# Editing a nanobody against 8-oxo-dGTP diphosphatase

We began with a nanobody that set all three CDR loops against its target, the 8-oxo-dGTP diphosphatase from Lachnospiraceae. All structures and outcomes here were computed, not measured, and real binding may differ. Numbering runs sequentially along each chain.

Starting nanobody: QVQLQESGGGLVQAGGSLRLSCAASGRTSSIAGMGWFRQAPGKEREFVAAIVRIFDFTKYVDSVKGRFTISRDNSKNTVYLEMNSLKPEDTAVYYCGAATLYSGTGLNPGAYAYWGQGTQVTVSS

Target: MYVNEMTELMNICMIYDNHGNVLLQNRRKKNWAGVAFPGGHVEKGEALVPSVIREIKEETGLDIREVKLCGVKEWFRDGVRCMVFFYKTSCFSGTLQSSEEGEVFWAPIDKISEYPLAKDFEKNLELFHSEEISELFYEAGEKHILKKY

Folding the sequences together gives this model.
């Protein structure tokens, strides 16, 4: 017997080049600050890959292709399972253009700590480089214990 | 928490080749990058090459470009240094280092959290 569960589906994409740079976004929201990878929400009825392509176009002006799913991050908020799908690609074209979501810019991966990174940004990097882990799962409850799968 | 074991050093004539290996064990999922450093007698440890794990970006000191190649195996827990066209000035103890932060995968040995015991490379003229 299957039980329906309420979900909030989101994505991020690490876009990288041949010179060791990644595309970052400095978010402009008044109640939240920090540098992170661009991304957004999956719309109702929308497939996952089209969703991340659409979000990147809207936020950065870039057309991306050949996105690869690297893993998922999950937590619970008010009875809703929140899921972020982590994608990466080096296949992009177009002219970089910031949006009202925040300024976008290239940064060297080996200088990433020089930026005011969003919470848990560095923990999330494990999903992009580990062959053993594809899921970061925060248990529901008071402790929000992290499990890695 | 991470252990590194180098191997593959030895004595070789100028113009020859060696392949160094560095096997990582323990909490290896925390490794953001690995690098090779070398130390000749009476000198400070100097950067040779590094590989960033997330998309295999590599860096080399100028004196070895075109001669040395850093790579890793499928497990991404072992890193290699292929050394070709060796010169007497390449003689040193070669150390493998592991960084747990991406900013630590640069030229600075102080940013590497874990080190192996070293393997001797001697290039005779």
């Amino acid at each position: 017997m299957y039980v329906n569960e309420m979900t909030e589906l989101m994505n991020i994409c690490m876009i990288y080049d041949n010179h060791g740079n990644v595309l970052l976004q400095n978010r402009r929201k008044k109640n939240w600050a920090g540098v992170a990878f661009p991304g957004g929400h999956v719309e109702k009825g929308e497939a996952l890959v089209p969703s991340v392509i659409r979000e990147i176009k809207e936020e950065t002006g870039l057309d991306i292709r050949e996105v690869k799913l690297c893993g998922v991050k999950e937590w619970f908020r008010d009875g809703v399972r929140c899921m972020v799908f982590f994608y990466k690609t080096s296949c992009f074209s177009g002219t970089l253009q910031s949006s009202e979501e925040g300024e976008v810019f290239w940064a060297p991966i080996d200088k990433i700590s020089e930026y005011p990174l969003a919470k848990d940004f560095e923990k999330n990097l494990e999903l992009f480089h580990s062959e053993e882990i594809s899921e970061l799962f925060y248990e529901a409850g008071e402790k929000h214990i992290l499990k890695k799968y | 928490q991470v252990q590194l074991q180098e191997s593959g050093g030895g004595l070789v004539q100028a113009g020859g080749s060696l392949r160094l290996s560095c096997a990582a064990s323990g909490r290896t999922s925390s490794i953001a990058g690995m690098g090779w450093f070398r130390q000749a007698p009476g000198k400070e440890r100097e950067f040779v090459a590094a590989i960033v794990r997330i998309f295999d970006f590599t860096k080399y000191v100028d004196s070895v470009k075109g001669r040395f190649t850093i790579s890793r195996d499928n497990s991404k827990n072992t890193v290699y240094l292929e050394m070709n066209s060796l010169k007497p000035e390449d003689t040193a103890v070669y150390y493998c280092g592991a960084a747990t932060l991406y900013s630590g995968t640069g030229l600075n040995p102080g940013a590497y959290a874990y080190w192996g015991q070293g393997t001797q490379v001697t290039v005779s003229s």

CDR2 laid Ile54 and Phe55 on a hydrophobic target patch including Met14, Tyr16, Ile109 and Phe128. Beside them, Phe57 covered target His19 and Gly20, and Lys59 paired with target Asp110. From CDR3, Tyr102 rested on target Ile109, Leu125 and His129, while Ser103 hydrogen-bonded to target Ser113. In CDR1, Ser29 reached target Glu126 and His129.

## Phe57Asn and Ser103Phe

The first mutant, Phe57Asn with Ser103Phe, was predicted to impair binding. Asn57 let go of target His19 and Gly20, while Phe103 traded hydrogen bonds for packing against target Ser113 and Glu122. Either loss could have mattered, and the start remained the running best.

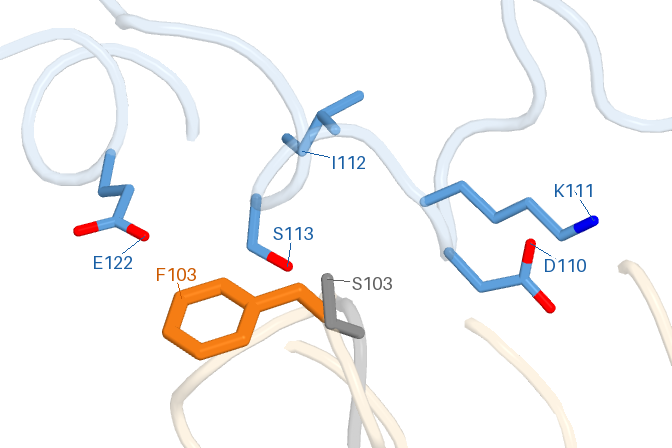
Ser103Phe near target Ser113 and Glu122, with the old side chain gray, the new one orange and target residues blue. Each close-up shows one of several predicted models, with close polar atoms joined by dashes; the text goes by what most predictions agree on, which may be fewer bonds.

## Ser29Arg, Ile54Asn and Phe57Leu

Ser29Arg, Ile54Asn and Phe57Leu gave what was expected to be a much weaker binder. Arg29 formed a salt bridge with target Glu126, but polar Asn54 lost target Met14, Leu57 lost target His19, and Ser103 no longer bonded to target Ser113. The new polar contacts apparently could not compensate.

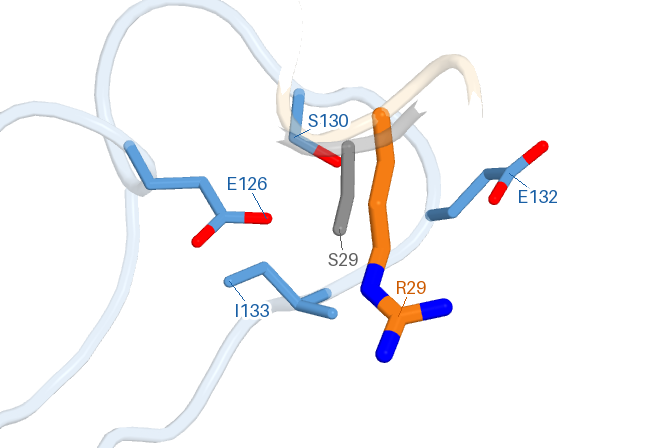
Ser29Arg near target Glu126 and Glu132.

## Phe57Tyr and Ser103Val

Pairing Phe57Tyr with Ser103Val was predicted to diminish binding. Tyrosine preserved the packing on target His19 and Gly20, whereas valine, lacking a hydroxyl, only grazed target Asp110 and Ser113. That made the missing serine hydrogen bonds the likelier cause.

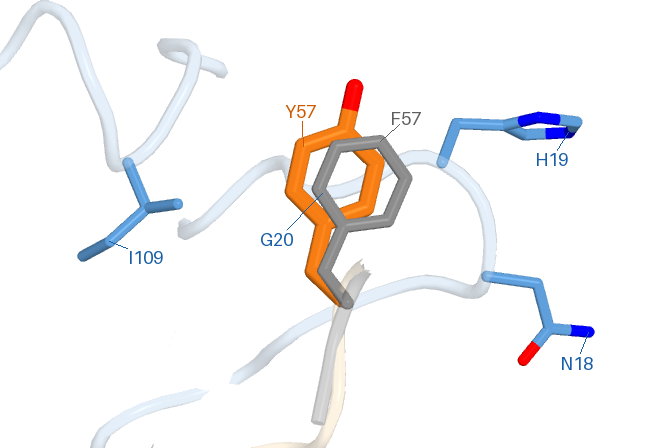
Phe57Tyr beside target His19 and Gly20.

## Phe57Trp

Phe57Trp alone left predicted binding about unchanged. The larger ring kept target His19 and Gly20 and also reached Ile109 and Asp110, yet the wider contact brought no clear benefit, and the edit was dropped.

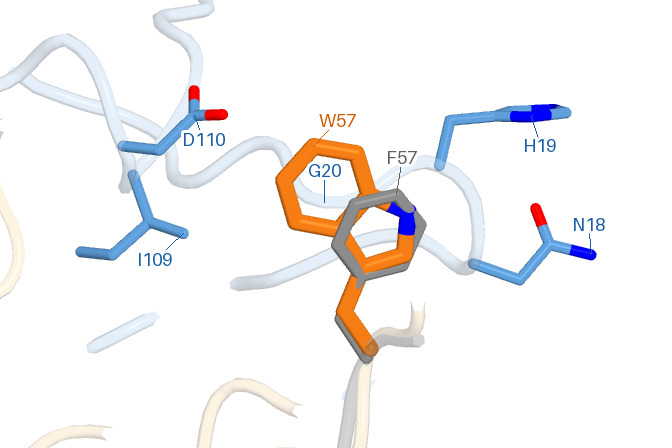
Phe57Trp among target His19, Gly20, Ile109 and Asp110.

## Leu101Ile and Thr105Val

In CDR3, Leu101Ile with Thr105Val was predicted to improve binding, and this mutant became the running best. Ile101 gave up a faint contact with target Glu122, while Val105 brushed target Asp110 just as threonine had. These contacts did not explain the gain.

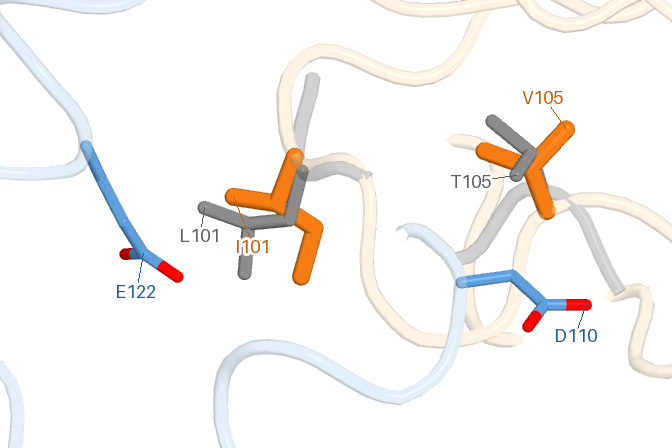
Thr105Val and Leu101Ile with target Asp110 and Glu122.

## Ile54Ala and Val105Glu

Next came Ile54Ala with Val105Glu, predicted to impair binding severely. Ile54 had touched target Met14, Leu125, Phe128 and His129, and Val105 had lain near target Asp110. The mutant could not be placed reliably, leaving no new contacts to tell the edits apart.

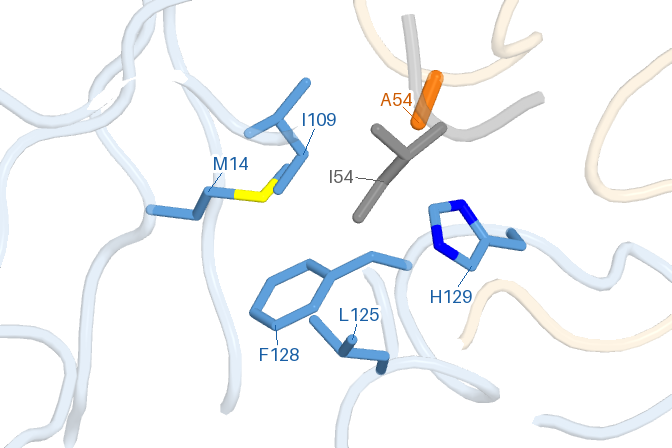
Ile54Ala with target Met14, Leu125, Phe128 and His129.

## Arg27Asp, Ile31Leu and Phe57His

With Arg27Asp, Ile31Leu and Phe57His, the nanobody was expected to be a weaker binder. Position 27 still had no lasting contact, and position 31 kept its backbone bond to target His129. His57 held target Gly20 but lost His19, perhaps outweighing a salt bridge gained between binder Lys76 and target Glu131.

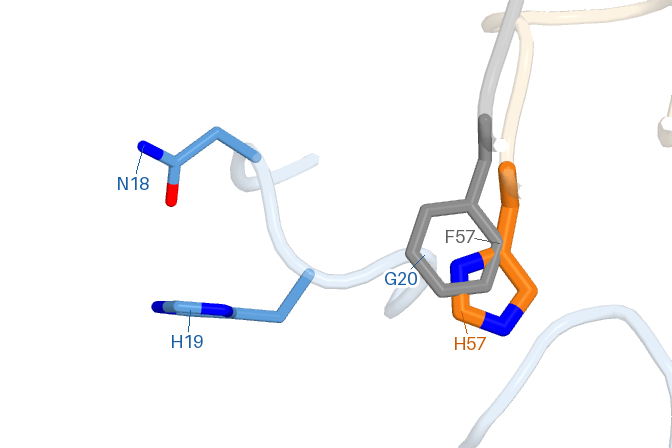
Phe57His beside target Asn18, His19 and Gly20.

## Ile54Met and Ser103Ile

Ile54Met plus Ser103Ile was predicted to diminish binding greatly. No dependable pose emerged. Ser103 had hydrogen-bonded to target Ile112 and Ser113, so losing its hydroxyl was a plausible cost, although the longer methionine might also have fitted poorly.

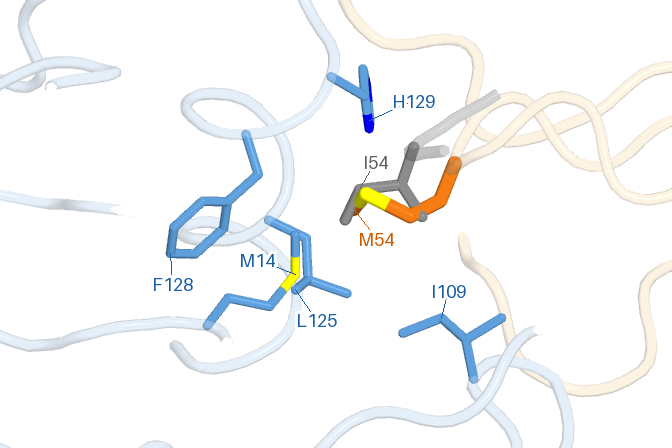
Ile54Met with target Met14, Phe128 and His129.

## Val52Ile, Ile54Ala and Phe57Tyr

Together, Val52Ile, Ile54Ala and Phe57Tyr were predicted to boost binding, and all three entered the running best. Ile52 stayed on target Ile109. Ala54 retained only target Phe128 of its former packing partners, but its backbone bonded to target Lys88, and neighbouring Phe55 now reached target Met14. Tyr57 added target Asn18 and a hydrogen bond to the His19 backbone. The loop seemed to have repacked as a unit, so no single edit could take the credit.

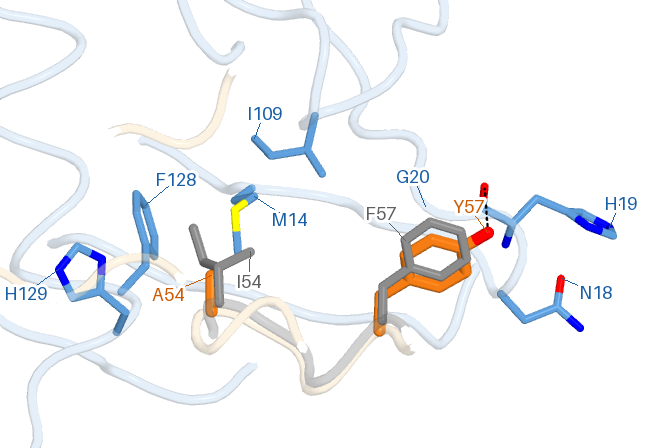
Ile54Ala and Phe57Tyr with target Met14, Asn18, His19 and Phe128.

## Ile52Ala and Tyr57Phe

A far weaker binder was expected from Ile52Ala with Tyr57Phe. Its placement was uncertain, but alanine probably offered too little to target Ile109, and phenylalanine lacked the hydroxyl for bonding to target His19. Since earlier designs had accommodated Phe57, suspicion fell more on Ala52.

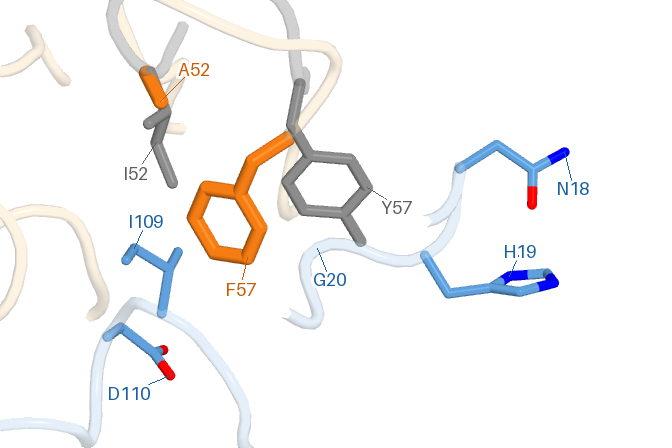
Tyr57Phe and Ile52Ala with target His19, Gly20 and Ile109.

## Val105Glu

On its own, Val105Glu was predicted to impair binding sharply. Glutamate still only skimmed target Asp110, but binder Ser103 lost its bonds to the backbone of target Ile112 and Ser113, and Tyr57 lost target Asn18. Repulsion between the two carboxylates may have shifted the binder, which could also explain the earlier mutant carrying Glu105.

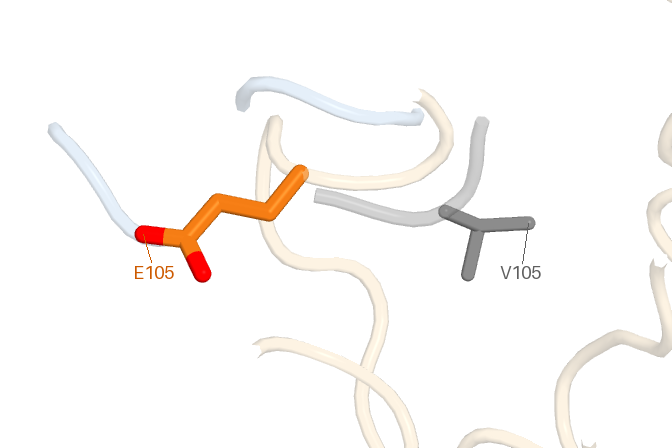
Val105Glu, with the old binder laid onto the new pose and no target residue near enough to draw.

## Ser30Asp, Tyr102Trp and Val105Gly

The mutant combining Ser30Asp, Tyr102Trp and Val105Gly was expected to be a much weaker binder. Without a trustworthy pose, the cause stayed open. Aspartate brought negative charge near target Glu126, tryptophan may have crowded tyrosine's site by target His129, and glycine may have loosened CDR3.

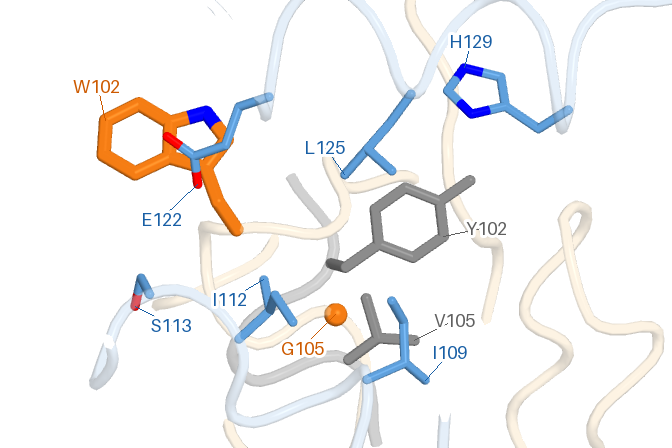
Tyr102Trp and Val105Gly, laid onto the earlier design's pose, with target Ile109, Leu125 and His129.

## Ala32Val, Tyr102Phe and Gly104Arg

Ala32Val, Tyr102Phe and Gly104Arg were predicted to diminish binding steeply. Again the pose was unresolved. Phenylalanine removed the hydroxyl available to target His129, and arginine added bulk where glycine had bonded backbone to backbone with target Asp110. Either could have hurt, as could enlarging Ala32, which had only grazed target His129.

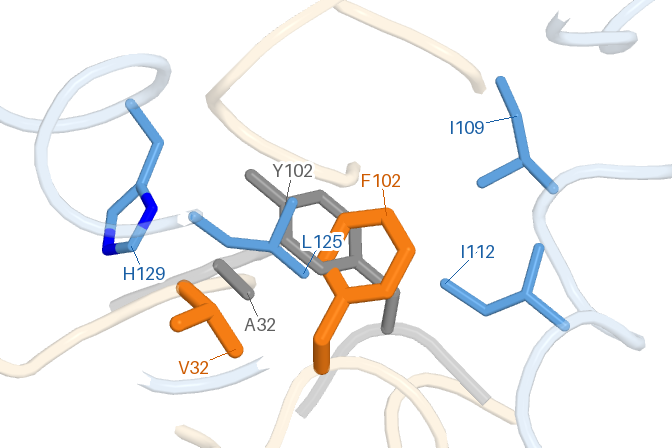
Tyr102Phe and Ala32Val with target Ile109, Leu125 and His129.

## Ala54Val, Phe55Ile and Ile101Leu

Predicted binding held roughly steady with Ala54Val, Phe55Ile and Ile101Leu, so the running best stood. Val54 added target Met14, Ile109 and His129 but lost the Lys88 bond. Ile55 relinquished target Met14 and Val22, and Leu101 scarcely met target Glu122. Gains and losses may have cancelled.

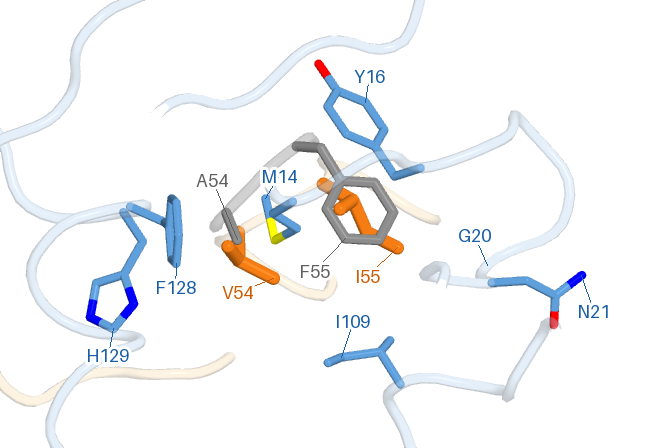
Phe55Ile and Ala54Val among target Met14, Tyr16, Ile109 and Phe128.

## Phe55Ile

By itself, Phe55Ile was predicted to improve binding and was carried forward. Isoleucine kept target Met14, Tyr16, Gly20 and Ile109 but not Val22, and binder Ser29 lost a backbone bond to target Glu132. The branched side chain perhaps fitted more comfortably, though the contacts alone did not show why.

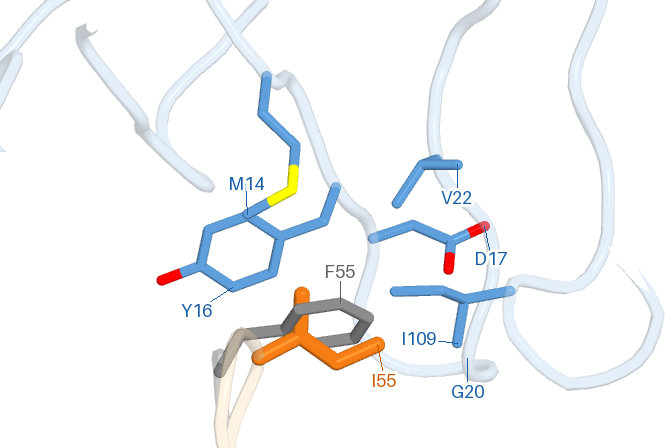
Phe55Ile among target Met14, Tyr16, Val22 and Ile109.

## Tyr57Leu

Tyr57Leu was expected to make a weaker binder and was not kept. Where tyrosine had spanned target Asn18, His19 and Gly20, leucine met only Gly20, suggesting that a broad, flat ring suited this loop. A new salt bridge from binder Arg72 to target Glu131 apparently did not make up the difference.

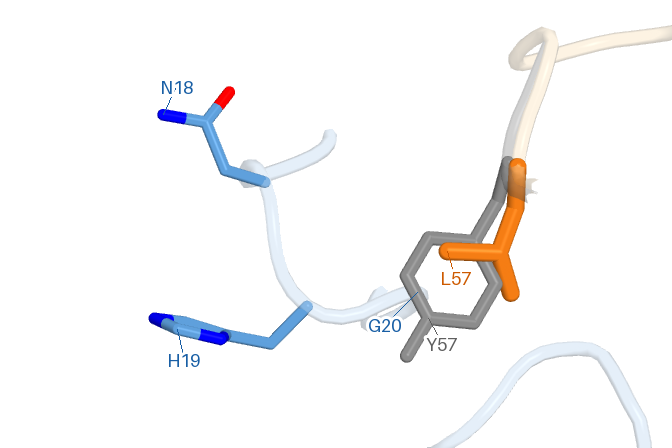
Tyr57Leu beside target Asn18, His19 and Gly20.

## Val52Ile, Ile54Ala, Phe55Ile, Phe57Tyr, Leu101Ile and Thr105Val

The best design overall carried these six edits. It had a confidently modelled interface and was expected to be a much stronger binder than the start.

Final nanobody: QVQLQESGGGLVQAGGSLRLSCAASGRTSSIAGMGWFRQAPGKEREFVAAIIRAIDYTKYVDSVKGRFTISRDNSKNTVYLEMNSLKPEDTAVYYCGAATIYSGVGLNPGAYAYWGQGTQVTVSS

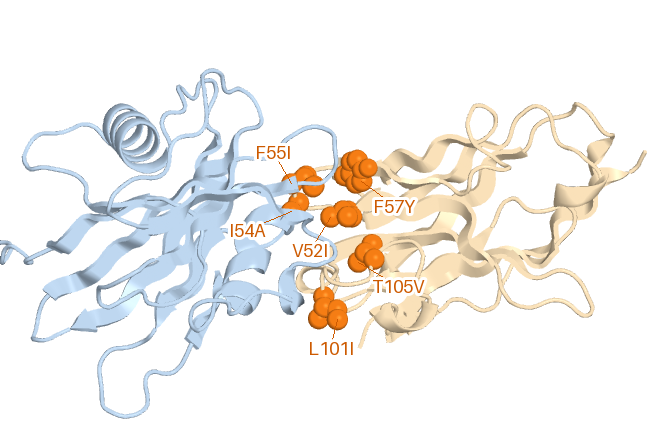
The whole final complex, with the target pale blue, the binder pale orange and side chains that differ from the start as orange spheres.

So what did this target want? The predictions favored branched hydrophobic side chains at binder positions 52 and 55, against target Ile109 and the patch around Met14. In that company, alanine sufficed at 54. At 57 they favored a broad aromatic ring across target His19 and Gly20, and every mutant with asparagine, histidine or leucine there fell behind.

Around this core, the favored designs kept Lys59 and Gly104 at target Asp110, Tyr102 at target His129, and Ser103 at target Ile112 and Ser113, while CDR1 and Arg53 supplied further hydrogen bonds around target His129. The predictions argued against replacing binder residues 102 to 104, though those were only changed alongside other edits. Their clearest warning was against glutamate at binder position 105, close to the target's acidic Asp110.